Side-chain preferences of a nanobody designed against a DUF3127 protein

A surface that mixes aromatic rings with charged groups poses a chemical problem for a binder, which must cover the nonpolar patches while compensating any charge that it cuts off from water. The site considered here, on a DUF3127 domain-containing protein from the Bacteroidota/Chlorobiota group, is such a surface, formed from strands, adjoining loops and the C-terminal tail. All structures and outcomes below are predictions, and none has been checked by experiment.

The target has the sequence: MQLTAKLIQVMPVQTGMGKNGEWRKQNIILETDGMYPKKVCVTLWGDKINESVLQVGNILDVSFDIESREYNGNWYTDLRAWKVDPAGAGAPEGPQAGYAAAPQQSASSTPVDFSSGGDGDDLPF

The starting nanobody has the sequence: QLQLVESGGGLVQAGGSMRLSCAASRNIDNFITGWHRQAPGKQRELVAKIENGRTDYADSVKGRFTISRDNTKNTVYLQMNSLKVEDTAVYYCAALDPPHFEAYWGQGTQVTVSS

Here is the predicted structure of the unmutated complex.
């Protein structure tokens, strides 16, 4: 899945000792375009954390997976990025169509594997 | 953020008892906590867990092992009784913060049961 949105906040990097070594996690807050902007929290794990792209105010193309987990009667949803690029990295096909917004980049992006190692997929329970 | 340190492992004769401890570096009240083990040549397996005060055990250890937690000491225990040679493994403490999808593991402690 893909979202094009403005980066409005970069949360502190968190760390812990996972099954296969230390993991790193960073939450970012995106804001959607339109008349009623919405905030979206996206999580970056490990080598997906790239400070050069994560400058507040940037418009980003974020490719992510969605997973939910139930705990104690509540459902918690995780949006996990596997690719983060500056917006407009892909060119529109064919004749120039004005500002062809986020074209089919999400459809053309190869889904990254669900990391088999020490990121958030390595849950003990 | 959260560090887990196991202790209490060692050599014990079959039929004996041993207690493992897992010290957490901070409060673990809202974590799922438990023990895994990995015998030589085998995959790591869940042994016991505590979730919201409820305990759960692998079938192979039911009735012999007891998991407990002391939240005032941030410590998880595994009491192992009636030990068998097949209980020989590295025992790992684990904790999960479920709302945040964050998992933490200790370095492991060796338990060796001799016949």
């Amino acid at each position: 899945m893909q979202l094009t949105a403005k980066l409005i906040q970069v949360m502190p990097v968190q760390t812990g000792m996972g099954k296969n070594g230390e993991w790193r996690k960073q939450n970012i807050i995106l804001e959607t375009d339109g008349m009623y902007p919405k905030k979206v929290c996206v999580t970056l794990w490990g080598d997906k954390i790239n400070e050069s792209v994560l400058q507040v105010g940037n418009i980003l193309d974020v490719s992510f997976d969605i997973e939910s987990r139930e705990y104690n009667g509540n459902w918690y949803t995780d949006l996990r990025a596997w690719k983060v690029d500056p917006a407009g990295a892909g060119a529109p096909e064919g004749p120039q169509a004005g500002y062809a917004a986020a074209p089919q980049q999400s459809a053309s992006s190869t889904p990254v594997d669900f990391s088999s190692g020490g990121d958030g997929d390595d849950l003990p329970f | 953020q959260l560090q887990l340190v196991e202790s209490g492992g060692g050599l014990v004769q079959a039929g004996g008892s041993m207690r493992l401890s897992c010290a957490a570096s901070r409060n673990i009240d809202n974590f799922i906590t438990g023990w895994h083990r990995q015998a030589p040549g085998k995959q790591r397996e869940l042994v016991a867990k505590i979730e919201n005060g409820r305990t759960d055990y692998a079938d192979s250890v039911k009735g012999r092992f007891t998991i407990s937690r002391d939240n005032t000491k941030n410590t998880v225990y595994l009491q192992m009784n009636s030990l068998k040679v097949e209980d020989t493994a590295v025992y790992y403490c684990a904790a999960l913060d479920p709302p945040h999808f964050e998992a933490y593991w200790g370095q492991g402690t060796q338990v060796t049961v001799s016949s």

Numbering runs sequentially along each chain and follows no antibody scheme. Residues belong to the nanobody unless assigned to the target. Each mutant is compared with the parent sequence, meaning the best design up to that point.

The swap T33W replaces a CDR1 threonine that only grazes target F125, the terminal residue. Carrying it, the modelled complex appears less stable than that of the parent sequence, which is retained. The mutant cannot be placed reliably on the target, so its contacts offer no explanation.

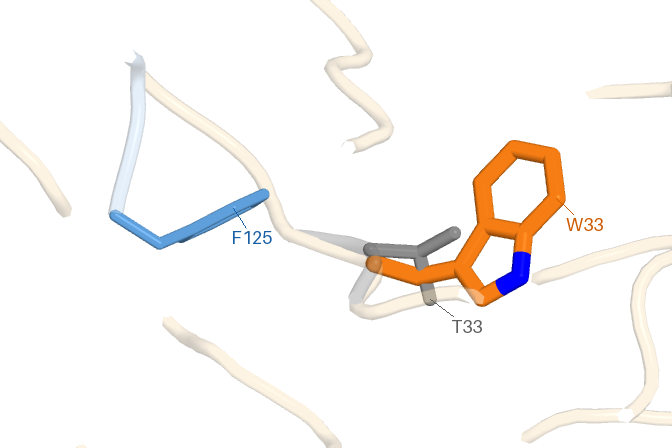
T33W beside target F125, with the old side chain in gray, the new one in orange and the target in blue. The close-ups each come from a single predicted structure, whose polar contacts are dashed; some don't hold up in repeat predictions, and the text doesn't count them.

The neighbouring G34 also lies just within reach of target F125, and G34W gives it a bulky indole. The substitution is predicted to reduce affinity greatly and is dropped. No dependable binding geometry emerges, possibly because the space beside the glycine cannot hold such a ring.

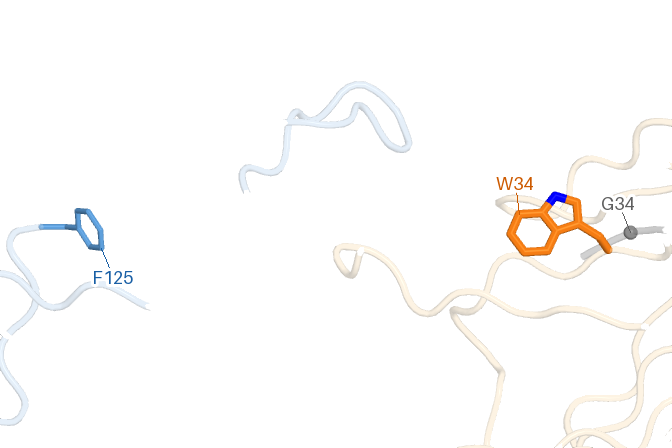
G34W, shown with target F125.

In CDR3, P99M replaces a proline that rests against target Y76. The computed consequence for complex formation is a loss, and proline stays. The mutant's placement is uncertain, but a flexible methionine may give up the backbone restraint that helps shape this loop.

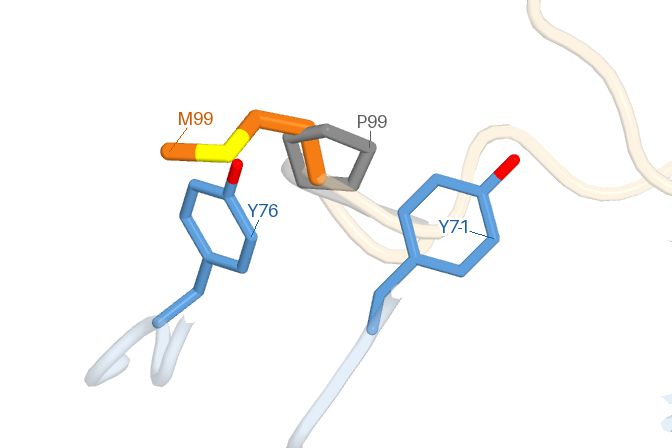
P99M laid onto the parent's pose, with target Y71 and Y76.

N52W alters a CDR2 asparagine that touches target N72 and hydrogen bonds to it. Following the swap, the complex is predicted to be less stable, so the parent sequence stands. No trustworthy arrangement is found, though tryptophan would presumably struggle to reproduce a pairing between small amides.

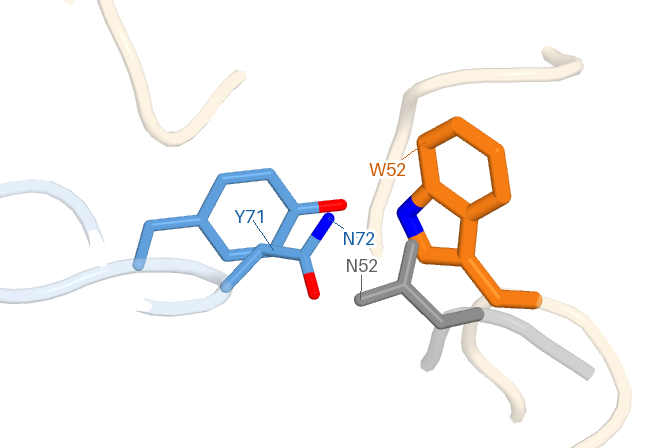
N52W superimposed on the parent's pose, near target Y71 and N72.

Y104M removes a CDR3 ring that lies against target G16 and W23. With methionine there, the modelled complex appears much less stable, and the mutant is discarded. Its contacts are unresolved. A flat ring plausibly suits the strand backbone that glycine leaves exposed better than a flexible chain does.

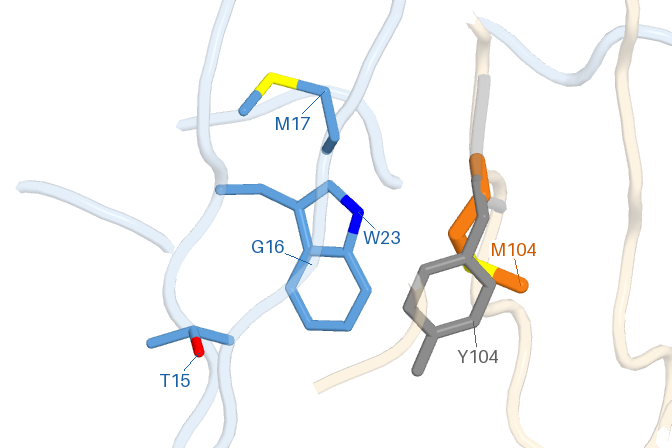
Y104M with target T15, G16, M17 and W23.

At the base of CDR3, A94Y enlarges an alanine that contacts target P124 and F125. This substitution sharply lowers the expected affinity and is not kept. The model settles on no credible pose, perhaps because the target's tail sits too close to admit a tyrosine.

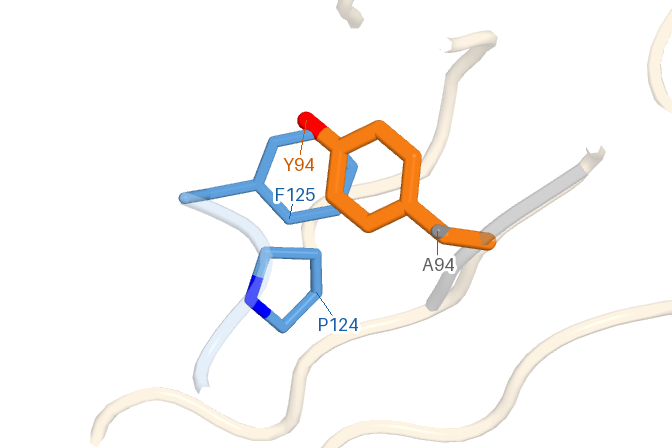
A94Y overlaid on the parent's pose, beside target P124 and F125.

E102L replaces a CDR3 glutamate that lies against target W23 and K25 and forms a salt bridge with the lysine. The predicted result is a gain in binding, and the mutant becomes the parent sequence. Leucine keeps both neighbours and reaches target W45, suggesting that nonpolar packing is worth more here than the ion pair. Elsewhere, H36 meets target F125, while I32 and E51 lose contact with target Y71, and N52 loses its hydrogen bond to target N72.

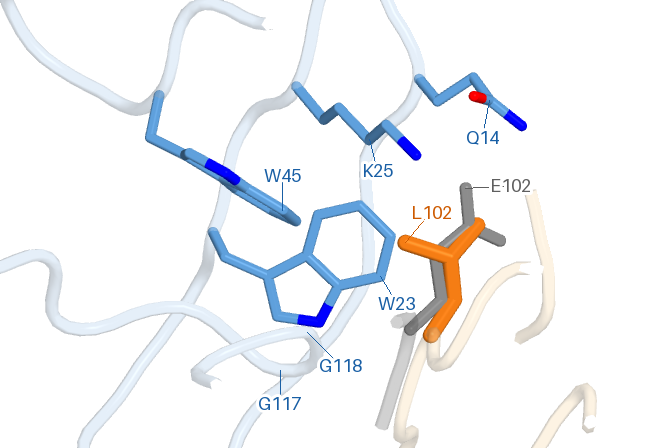
E102L among target Q14, W23, K25 and W45.

L102H exchanges that leucine, in contact with target W23, K25 and W45, for an imidazole. After the swap, the computed complex is far less stable, and leucine is retained. The mutant has no well-defined pose. A rigid, polar ring may be a poor match for the target's tryptophans and the hydrocarbon stem of its lysine.

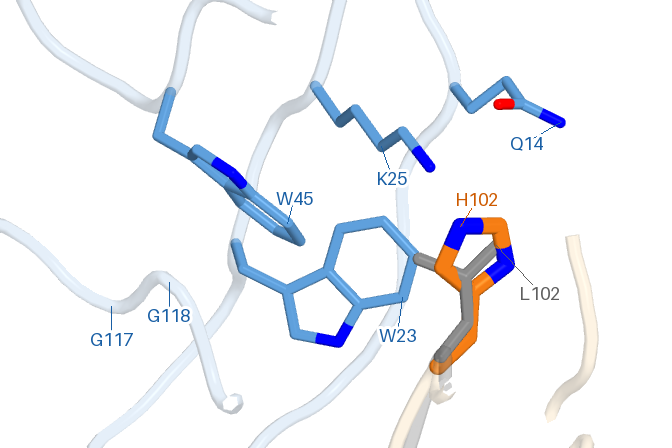
L102H with target Q14, W23, K25 and W45.

L102Y puts a larger ring in place of the same leucine beside target W23, K25 and W45. Carrying tyrosine, the predicted complex appears far less stable, so the parent sequence is unchanged. The geometry is again uncertain, but the result suggests that aromatic neighbours alone do not make a position suitable for a ring.

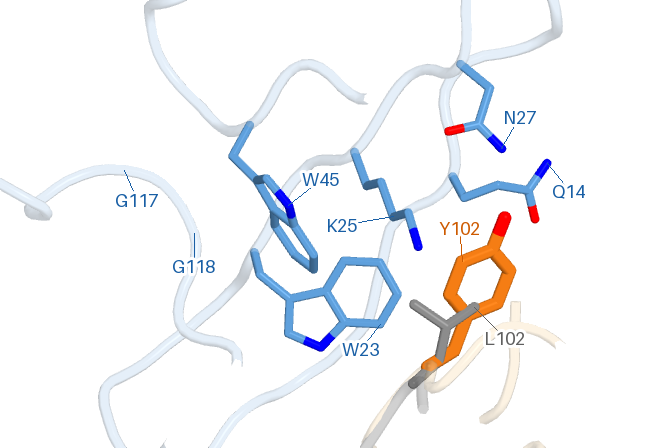
L102Y with target Q14, W23, K25, N27 and W45.

L96D introduces a carboxylate where a CDR3 leucine touches target F125. The substitution enhances predicted affinity and is carried forward with E102L. Aspartate forms a salt bridge with target R69 while lying against target P124 and F125, so it probably adds a complementary charge at little cost in packing. The backbone of N30 also hydrogen bonds to target Y71, I32 returns to that tyrosine, and N52 recovers its bond to target N72.

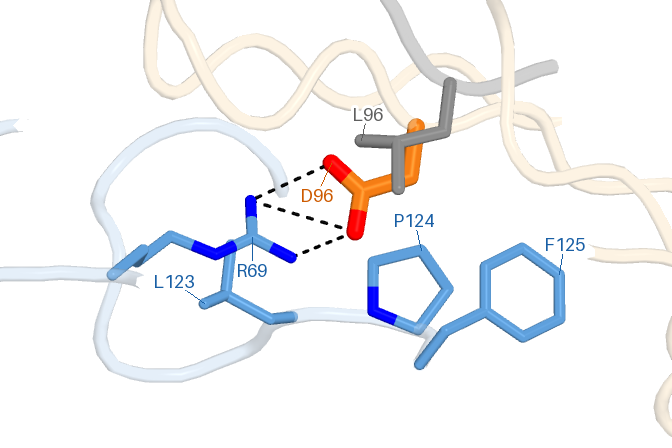
L96D with target R69, L123, P124 and F125.

Y104H offers a smaller, more polar ring in place of the tyrosine covering target G16 and W23. The modelled effect on complex formation is a large loss, and tyrosine stays. Histidine still touches target W23 but no longer target G16, although A103 picks up target L123. Together with the methionine mutant, this implies that the strand needs a broad, flat partner.

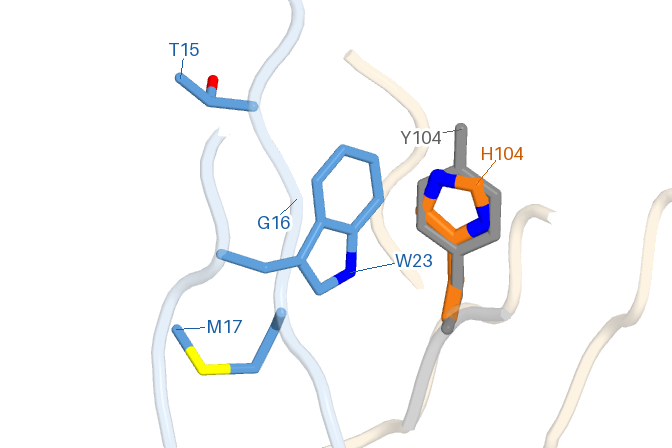
Y104H beside target T15, G16, M17 and W23.

P98L changes a CDR3 proline that sits against target R69 and Y71. Following this swap, the complex is expected to be less stable, and the mutant is set aside. Leucine touches the same residues, so the contacts do not account for the decline. Reduced loop rigidity is one possibility.

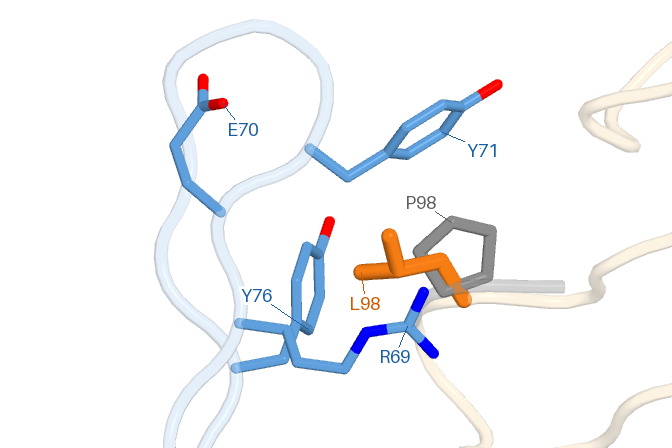
P98L with target R69, E70, Y71 and Y76.

In CDR1, N30F replaces an asparagine whose backbone hydrogen bonds to target Y71. With phenylalanine, the modelled complex appears about as stable as that of the parent sequence, which is kept. The bond persists, as is reasonable for an interaction made by the main chain, and the ring finds no new partner.

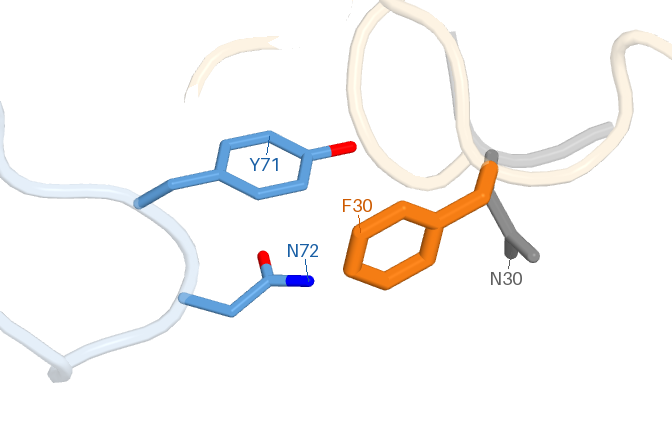
N30F near target Y71 and N72.

A103Y enlarges a CDR3 alanine that touches target P124 and bonds through its backbone to target W23. The substitution raises computed affinity and joins L96D/E102L in the parent sequence. Tyrosine preserves the backbone bond, nestles among target W23, W45, G118, D122, L123 and P124, and hydrogen bonds to target D122 and the backbone of target G118. It probably fills a hollow between the strands and the tail. Meanwhile F101 gains a backbone hydrogen bond to target K25 and L102 reaches target Q14, although E51 comes close to the like charge of target E70.

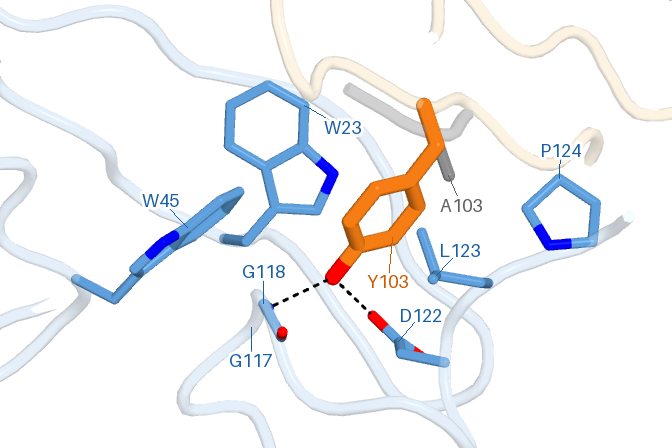
A103Y with target W23, W45, G118, D122, L123 and P124.

I32W replaces a CDR1 isoleucine that spans target Y71 and F125. The predicted consequence is a large loss of binding, and isoleucine is retained. Tryptophan keeps only target Y71. In the framework, H36 loses its packing and hydrogen bond with target P124, and L46 parts from target F125. The indole seems to dislodge the tail, a cost not repaid by new contacts from F101 to target E67 and from Y103 to target R69 and F125.

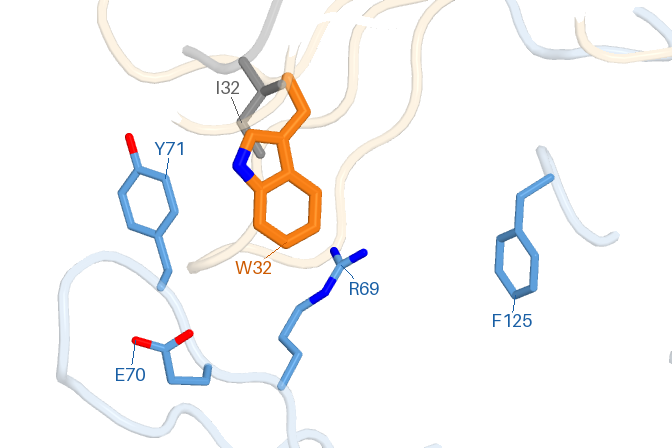
I32W among target R69, E70, Y71 and F125.

H100Y alters a CDR3 histidine that engages target K25 only through a backbone hydrogen bond. After the swap, the modelled complex is much less stable, so histidine stays. Tyrosine makes the same bond, and the contacts leave the loss unexplained.

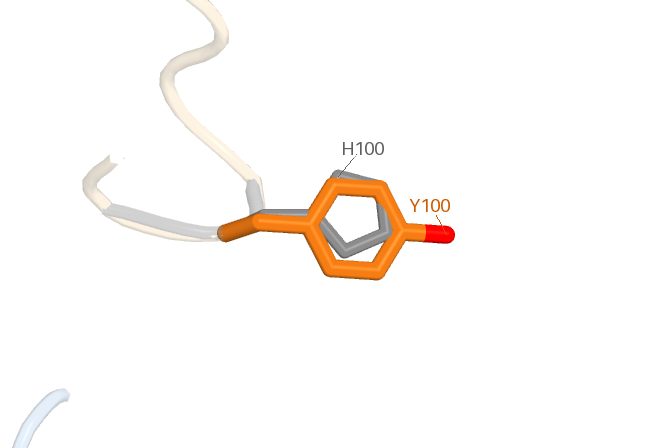
H100Y, with no target residue near enough to be drawn.

L102F substitutes a nonpolar ring for the leucine, which now contacts target Q14, W23 and K25. Carrying phenylalanine, the computed complex appears far less stable, and the swap is rejected. The ring has the same neighbours, so the contacts alone give no reason. Since histidine and tyrosine also fare badly, shape probably matters here beyond hydrophobicity.

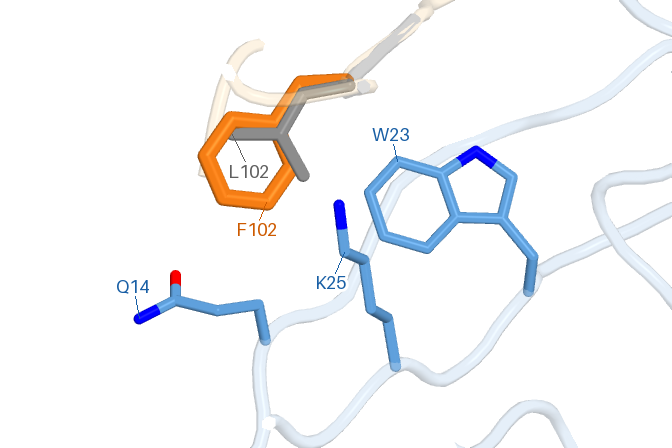
L102F beside target Q14, W23 and K25.

L102R places a long, cationic side chain where leucine meets target Q14, W23 and K25. The substitution reduces predicted affinity, and the parent sequence stands. Arginine hydrogen bonds to target Q14 and touches target W23 but loses target K25, whose charge may repel it. Its flexibility could explain why the penalty is milder than for the rings.

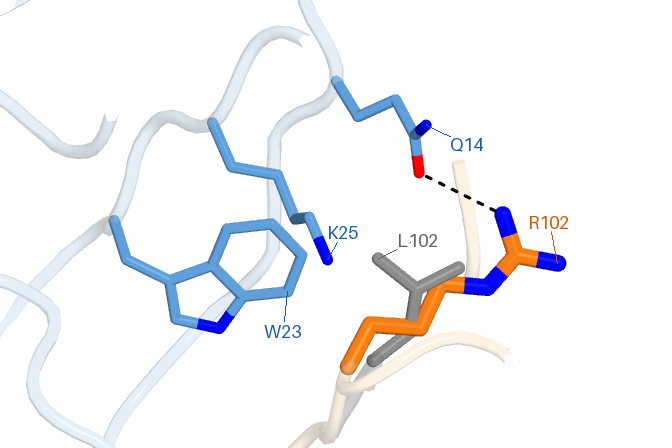
L102R with target Q14, W23 and K25.

The best design overall carries L96D/E102L/A103Y. Its interface is modelled with confidence, and it is predicted to bind far better than the starting nanobody.

Its sequence is: QLQLVESGGGLVQAGGSMRLSCAASRNIDNFITGWHRQAPGKQRELVAKIENGRTDYADSVKGRFTISRDNTKNTVYLQMNSLKVEDTAVYYCAADDPPHFLYYWGQGTQVTVSS

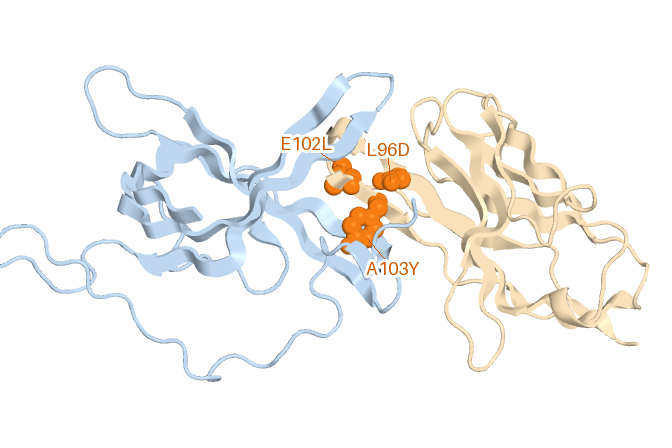
The whole final complex, with the target in pale blue, the nanobody in pale orange and the L96D/E102L/A103Y side chains as orange spheres.

The predictions favor a binder whose CDR3 engages the target's strands and tail together. Backbone hydrogen bonds from H100, F101, Y103 and W105 tie the binder to target K25, W23 and M17, while F101 lies against the strands around target R69 and Y76. Among the side chains tried, position 96 prefers an aspartate that can pair with target R69, and position 102 an aliphatic leucine beside target W23 and K25. Tyrosine is favored at 103, where it both packs and hydrogen bonds, and at 104, where it covers target G16 and W23. Target P124 and F125 are cradled by I32, H36, L46, K49, A94 and their neighbours.

The same predictions argue against large aromatic residues at positions 32, 33, 34 and 94 near the tail, and against rings or either charge at 102. They also favor keeping P98 and P99, the N52 amide facing target N72, and H100, even though its side chain has no evident partner on the target.